# A minibinder against Streptomyces phosphoglycerate mutase

An arginine stands at the end of a β-strand in this phosphoglycerate mutase from Streptomyces, a charged landmark beside a site built from that strand and its flanking helices. Here a 70-residue minibinder is modified against that site, each trial starting from the best design so far. Every structure and binding outcome comes from computation, and none has been measured.

Target sequence: MTATAARYLYLARHGEASPDESELTDRGRRQAVLLGERLRDTPLAEITHGPLPRATQTAGLVHAQLPDVPVTLFDAAGDYVPHMPARDELPQESAAAVLDRLAAFPADEREGGPALAQAALDRFTGPVEGNTPRHELVVTHNFLIGWLVRAALDAPRGAGSA

Starting binder: SFVMKIVFKYLPDKKDVLGDKLEVQFSDNGEVRESPEDGLLELTIIIKDDDGEILRIIIIVPANDDDDLN

Predicted complex (target, then binder):
């Protein structure tokens, strides 16, 4: 009987990072500032970011323009493989090559990913209680953006779809 | 970006299934920038149920985002 409201989920990839990924480039910092400018009139309830320096620094530059908005580190907004496909999910002739490329990712990013992916779904796509829409920024990486978009597009069709 | 390419590849099929419960909007503000690589690209996906809008996803990526998986 409690009313629910729409969720506005802003999924932003971090700004351009240096080759060793320890920091944003000058262009990456400009991109992060542009992100903050894009969002400065948005009623963000929270800025969430992953643990890696490139996401942290992007979120910091956004927060500098929105200093009253809380900033939260969330491990599930990090950089990991959200789903390892089974071999039978892939075309037979390409499956080995795709699996080999995914296996080159660090083992903890491959094996722990599904649990983190579920935690991200639970945190970012659940219902919003009340009658006020909730706006949230997540500064993250392409794997998670793709996972959340795909899950949102699949959710209306089945109880088991994530 | 890789994410945007994936989204654009799947959207026609999902639109056929979801119909009026899926809406997509584009935004591109790169036309006045001195360097297009410095800008951002924006895609908005709106998901609805029978009672109206339930989720709006706003994807924002650097305009120079490449085909990196992550």

The arginine is the target's Arg13. In the starting model, the binder's third strand pairs with the target's strand from Arg7 to Arg13, while the binder's helix lies against the target's Ile145 and Leu153. The binder's acidic tail forms salt bridges with Arg13, and an acidic loop reaches the target's Arg27 and Arg30. All substitutions below are in the binder.

## Trial 1: Ser35Asp and Pro62Gln

With Ser35Asp and Pro62Gln, predicted affinity is lower. Pro62, in the third strand, rests against the target's Arg13 and Gln31. Glutamine keeps Gln31 and hydrogen-bonds to its backbone but leaves Arg13, and the binder's Glu37 loses its salt bridge to the target's Arg27. Loop position 35 has no lasting contact in either form. Losing proline's rigidity may matter, though the two effects cannot be separated.

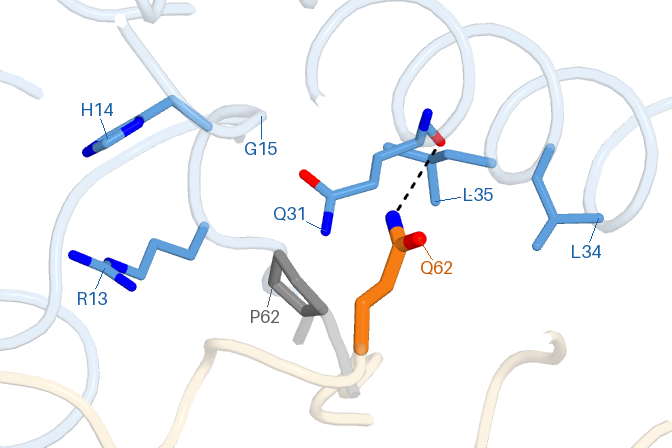
Pro62Gln near Arg13 and Gln31, with the old side chain gray, the new one orange and target residues blue. In every panel, a dashed line is a polar contact in that particular model; the description keeps to bonds found in a majority of the models.

## Trial 2: Phe8Gln and Asp38Asn

Phe8Gln with Asp38Asn is predicted to be advantageous. In its loop, Asp38 forms salt bridges with the target's Arg27 and Arg30, whereas the neutral asparagine simply lies against Arg27. Helix position 8 stays off the target, but nearby the binder's Ile6, Val7 and Tyr10 gain contacts with the target's Pro91, Val149 and Asp154, respectively. A better-seated helix may outweigh the exposed salt bridges. Both substitutions are carried forward.

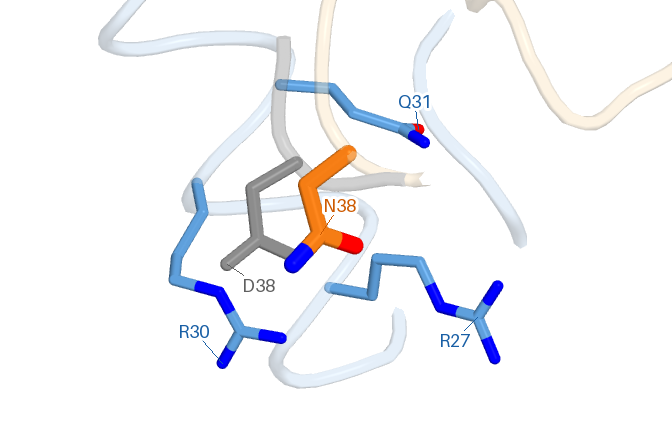
Asp38Asn beside the target's Arg27, Arg30 and Gln31.

## Trial 3: Ile59Asp and Ile60Leu

Ile59Asp and Ile60Leu bring a large predicted loss, and the model can no longer place the binder reliably. Both lie in the third strand, Ile59 against the target's Ile145 and Val149, and Ile60 against its Leu35 while pairing with its backbone. A carboxylate on a hydrophobic surface is the likelier problem, although leucine also favors a strand less than isoleucine does.

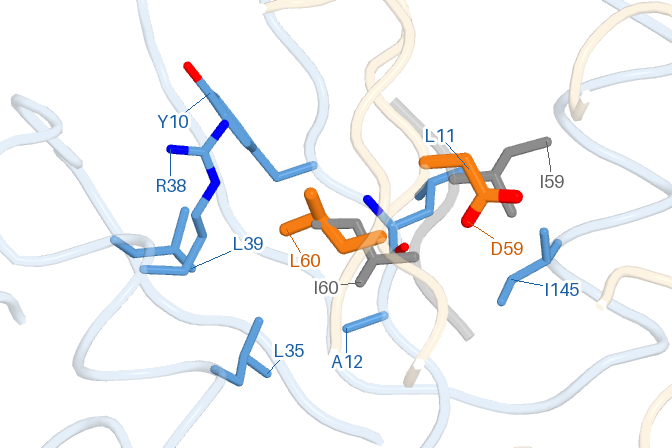
Ile59Asp and Ile60Leu with the target's Leu11, Leu35 and Ile145.

## Trial 4: Glu31Ala and Ile59Gln

Computed binding goes down with Glu31Ala and Ile59Gln. The binder's Glu31, in a loop, only grazes the target's Arg38, and alanine gives that up. Gln59 still meets the target's Ile145 but loses Val149, as does the binder's Val7. Even an uncharged polar group seems a poor match for this patch, though the alanine may contribute.

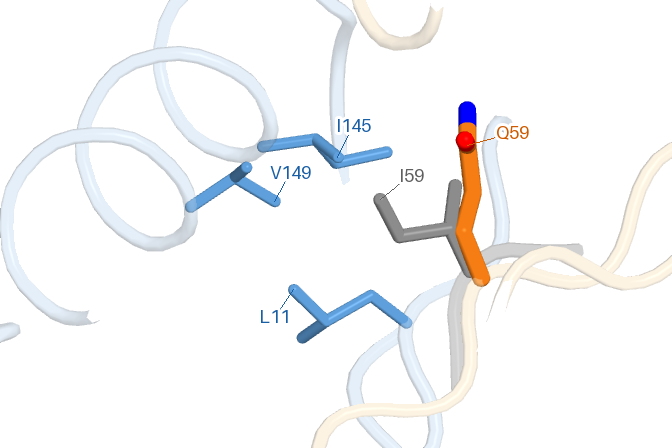
Ile59Gln facing the target's Leu11, Ile145 and Val149.

## Trial 5: Ile45Tyr and Lys48Tyr

Ile45Tyr and Lys48Tyr, both in the second strand, are expected to reduce affinity sharply. Tyr45 keeps isoleucine's contact with the target's Val149 and adds Leu153, while position 48 remains clear of the target. However, the binder's Phe2 and Val3 come away from the target's Val98, Asn142 and Ile145. The added bulk may dislodge the start of the helix.

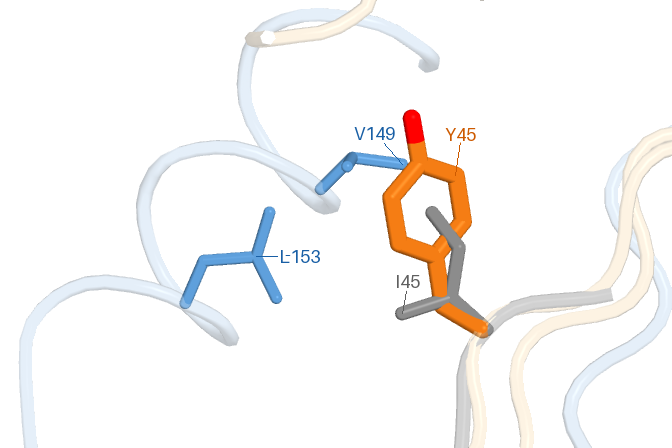
Ile45Tyr against the target's Val149 and Leu153.

## Trial 6: Lys5Arg and Glu34Ile

The pair Lys5Arg and Glu34Ile is predicted to be severely damaging. Lys5 in the helix brushes the target's Pro91, and Glu34 in a loop brushes its Arg30; neither replacement holds a contact. The binder's Phe2 and Val3 again lose their grip, but the marginal contacts at the substituted positions do not explain so large an effect.

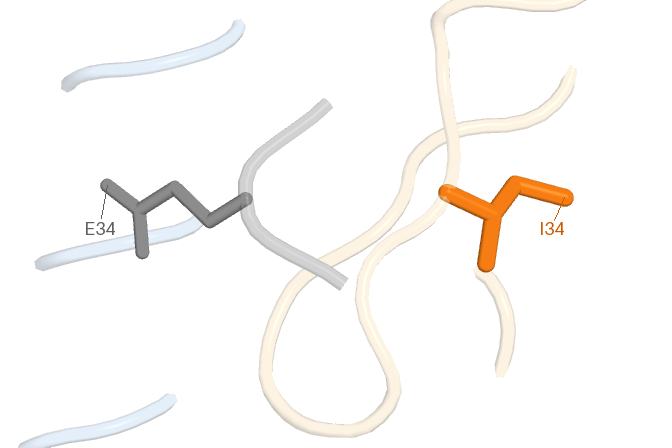
Glu34Ile, with the old binder laid onto the new pose and no target residue close enough to draw.

## Trial 7: Ala63Ser

Ala63Ser is predicted to be tolerated. Neither side chain at this loop position engages the target consistently, so the added hydroxyl presumably sits in water. Alanine stays.

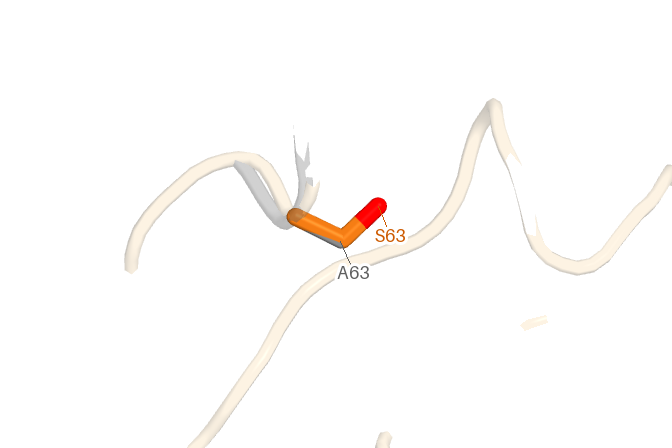
Ala63Ser, with no target residue near enough to show.

## Trial 8: Leu55Gln and Ile58Val

Leu55Gln and Ile58Val leave predicted affinity about the same. In the third strand, Gln55 still lies against the target's Arg7, exchanging contact with Thr125 for hydrogen bonds to the backbone of Phe124 and Gly126. The shorter Val58 loses the target's Tyr8 but keeps its Tyr10 and the backbone pairing with Leu9 and Leu11. Valine's β-branching probably preserves the strand. Neither substitution is kept.

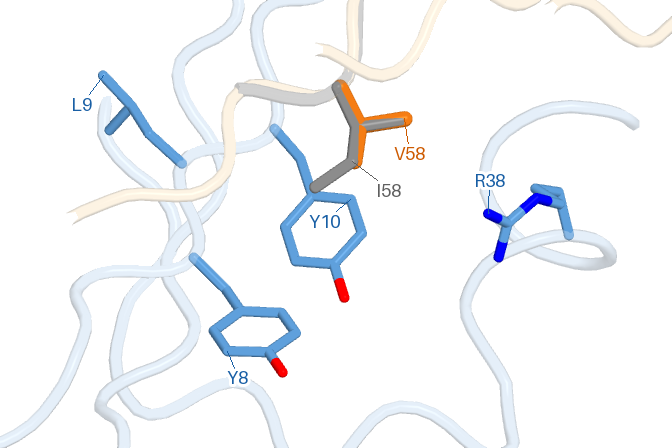
Ile58Val alongside the target's Tyr8, Leu9 and Tyr10.

## Trial 9: Leu18Lys and Ile57Asn

Predicted affinity is far lower with Leu18Lys and Ile57Asn. Lysine loses the helix residue's faint contact with the target's Leu153. Ile57, in the third strand, covers the target's Leu11 and Val149, but Asn57 instead meets Tyr8 and pairs with the backbone of Arg7 and Leu9. That pairing belongs to the binder's Arg56 in the starting model. The pose shifts, suggesting that the strand slips out of register without its hydrophobic anchor.

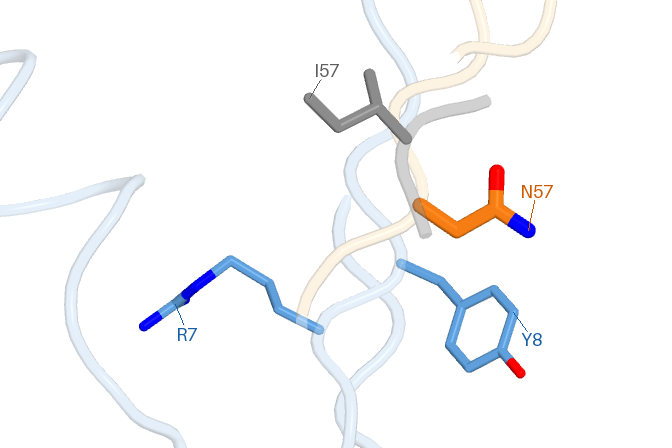
Ile57Asn near the target's Arg7 and Tyr8, with the old binder laid onto the new pose.

## Trial 10: Asn38Phe and Ile47Glu

Asn38Phe with Ile47Glu gives a steep predicted loss. The loop residue moves its contact from the target's Arg27 to Arg30. In the second strand, Glu47 keeps the target's Leu153 and gains a salt bridge to Arg157, but loses Ala152, and the start of the binder's helix rearranges. The salt bridge may not repay putting a charge on nonpolar surface, though the phenylalanine could share the blame.

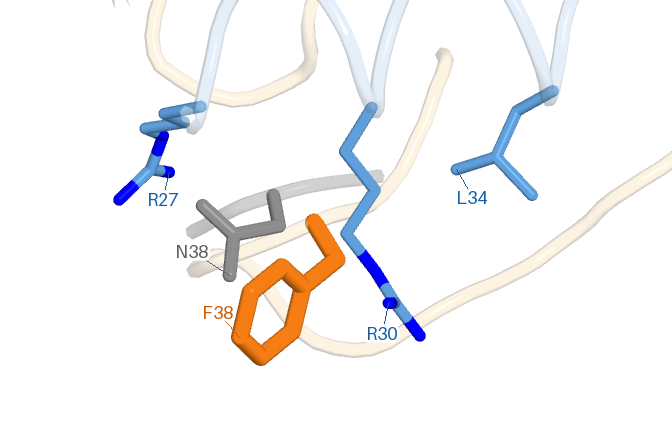
Asn38Phe near the target's Arg27, Arg30 and Leu34.

## Trial 11: Val61Gln

Val61Gln alone sends computed binding far down. Valine, in the third strand, sits against the target's Arg13, while glutamine leaves it and only skims Asn142. The binder's Val7 and Leu40 also lose the target's Val149 and Leu35, respectively. A compact, β-branched side chain probably steadies this end of the strand in a way that a long, polar one cannot.

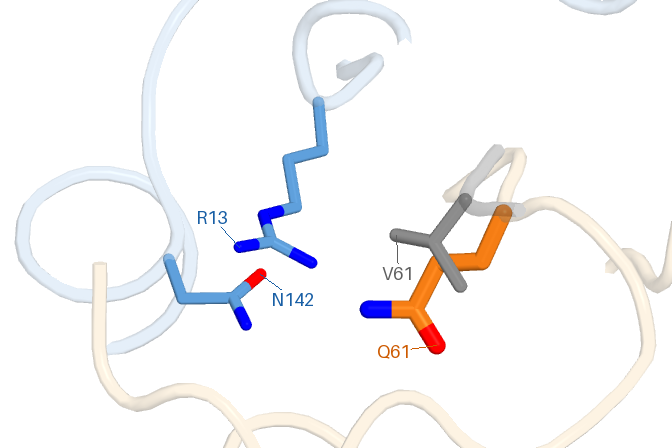
Val61Gln with the target's Arg13 and Asn142.

## Trial 12: Glu31Arg

Computed binding is essentially unchanged by Glu31Arg. The binder loses its glancing contact with the target's Arg38, yet reversing the charge has no evident cost. This strengthens the suspicion that Ile59Gln drives the loss in trial 4. Glutamate is retained.

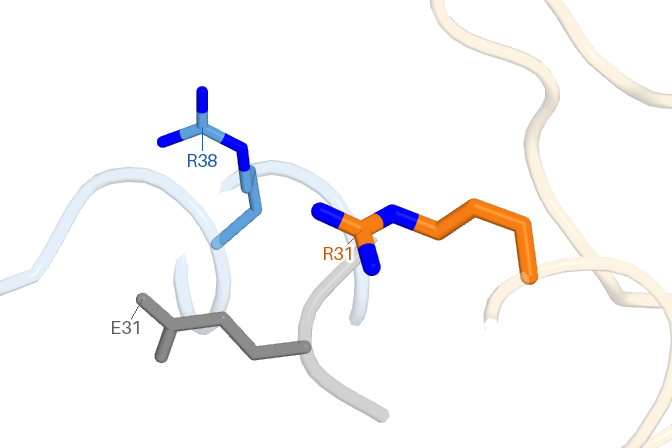
Glu31Arg and the target's Arg38, with the old binder laid onto the new pose.

## Trial 13: Leu11Met and Ile59Thr

Leu11Met and Ile59Thr are expected to reduce affinity greatly. In the helix, methionine makes fuller contact with the target's Leu153, but the binder adopts a different pose. Thr59 abandons the target's Ile145 and Val149, meeting its Tyr10 and pairing with its Leu9 and Leu11, as the binder's Ile58 normally does. Threonine is β-branched too, so branching alone seems insufficient here; the position probably needs hydrophobic bulk.

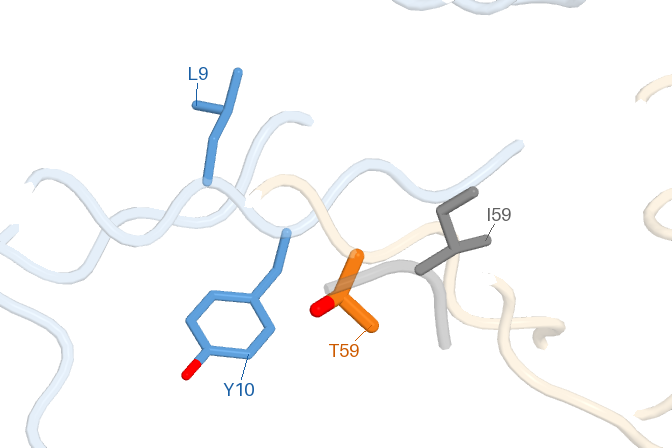
Ile59Thr beside the target's Leu9 and Tyr10, with the old binder laid onto the new pose.

## Trial 14: Pro12Phe

Pro12Phe yields a predicted gain. Neither residue touches the target steadily, so the effect is probably indirect: proline lacks the backbone NH a helix needs, and removing it may let the helix settle. The binder's Leu11 now lies against the target's Leu153, while the binder's Tyr10 gains Gly146 and gives up Leu153 and Asp154. Phe12 joins the best design so far.

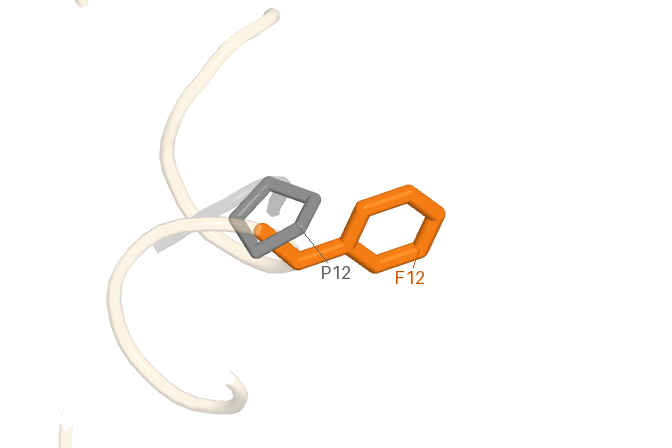
Pro12Phe, with no target residue within drawing distance.

## Trial 15: Phe2Leu

Predicted affinity holds level with Phe2Leu. At the start of the helix, both side chains rest on the target's Val98, which suggests that a hydrophobic group suffices without an aromatic ring. Phenylalanine stays.

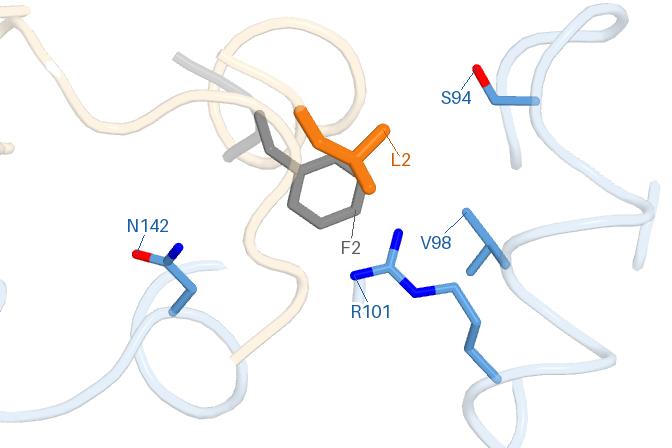
Phe2Leu near the target's Ser94, Val98 and Arg101.

## Trial 16: Tyr10Phe and Leu11Asp

Together, Tyr10Phe and Leu11Asp are predicted to be highly damaging. Tyr10 in the helix touches the target's Glu89, Gly146 and Arg150, whereas Phe10 moves to Leu153, which Asp11 no longer contacts. The binder's Phe2 and Ile6 lose contacts too. A charge facing Leu153 could displace the helix, but the missing tyrosine hydroxyl may also count.

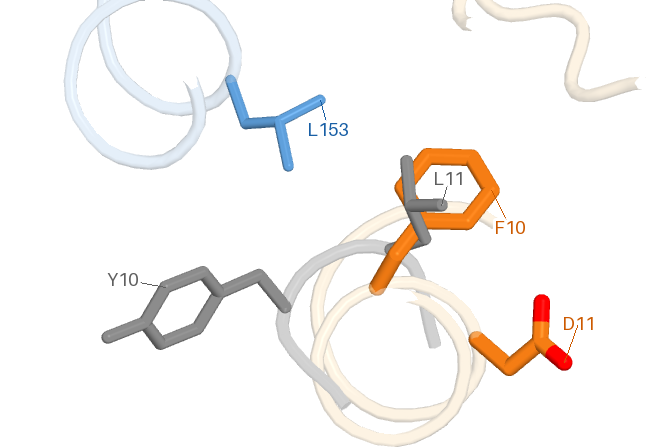
Tyr10Phe and Leu11Asp by the target's Leu153, with the old binder laid onto the new pose.

## Trial 17: Ile60Tyr

Ile60Tyr is predicted to be tolerated, with no clear gain. Tyrosine preserves the backbone pairing with the target's Leu11 and Arg13, keeps Leu35, and extends to Ala12, Arg38 and Leu39. There appears to be room for a ring, although contacts with the target's Pro156 and Arg157 are lost elsewhere. Isoleucine remains.

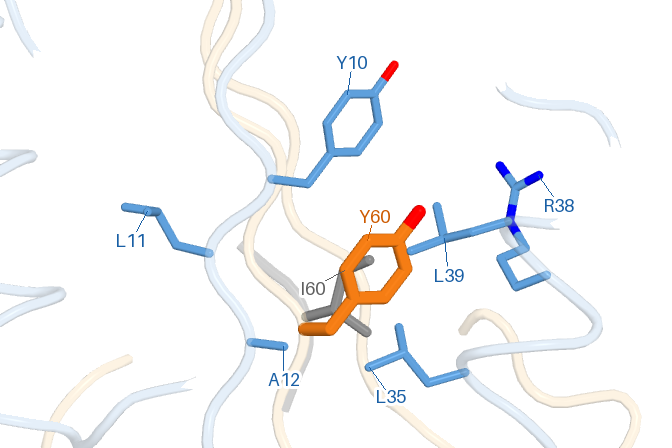
Ile60Tyr among the target's Ala12, Leu35, Arg38 and Leu39.

## Trial 18: Leu40Ile and Ile54Gln

With Leu40Ile and Ile54Gln, predicted affinity is higher. In the second strand, Ile40 keeps the target's Leu34 but drops Gln31 and Leu35. At the start of the third, Gln54 keeps its backbone pairing with the target's Arg7 and releases Pro156 and Arg157. Meanwhile the binder's Leu18 and Leu22 close onto the target's Leu153. The local contacts do not explain the gain, which may reflect better overall seating. Both substitutions are kept.

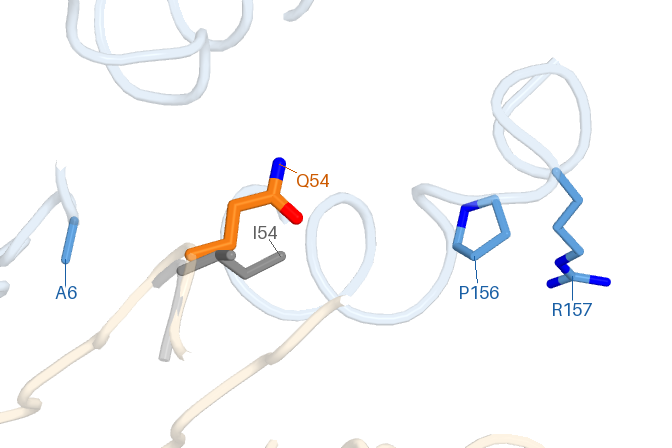
Ile54Gln near the target's Ala6, Pro156 and Arg157.

## The resulting design

The best design overall comes from trial 18 and carries Phe8Gln, Pro12Phe, Asp38Asn, Leu40Ile and Ile54Gln. Its predicted affinity is far higher than the starting binder's, and its interface is modelled with confidence.

Final binder: SFVMKIVQKYLFDKKDVLGDKLEVQFSDNGEVRESPENGILELTIIIKDDDGEQLRIIIIVPANDDDDLN

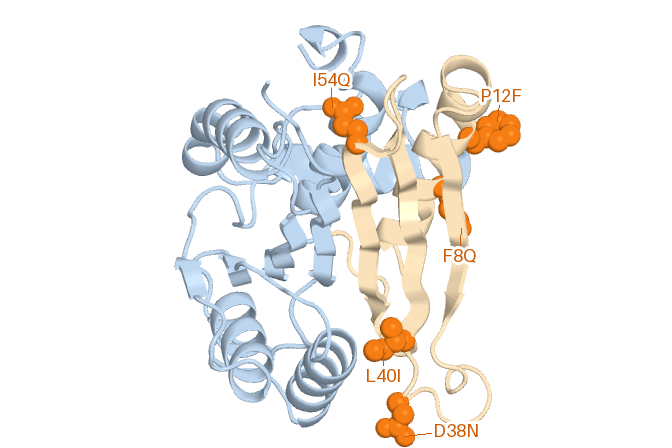
The whole final complex, with the target pale blue, the binder pale orange and side chains that differ from the start as orange spheres.

## What this target wants from a binder

The predictions favor a binder strand that pairs in register with the target's Arg7, Leu9 and Leu11. On that strand they favor hydrophobic side chains at 57 and 59, facing the target's Leu11, Ile145 and Val149, and valine over glutamine at 61. Position 58 appears to accept valine, and position 60 accepts tyrosine.

They also favor a helix without proline at 12, presenting a largely nonpolar face: binder position 2 on the target's Val98, Val3 on Ile145, Val7 on Val149, Tyr10 on Gly146 and Arg150, and Leu11 and Leu18 on Leu153. The binder's Ile45 and Ile47 complete the cover over Val149, Ala152 and Leu153. Its acidic tail meets the target's Arg13, though that pairing is never tested directly.

The predictions argue against polar or charged groups at binder positions 57 and 59, acids at 11 and 47, and extra bulk at 45, with the caveat that all of these come from paired substitutions. Peripheral salt bridges, such as those from the binder's Asp38, appear expendable, and an added contact seems worth little if it unseats the helix or strand.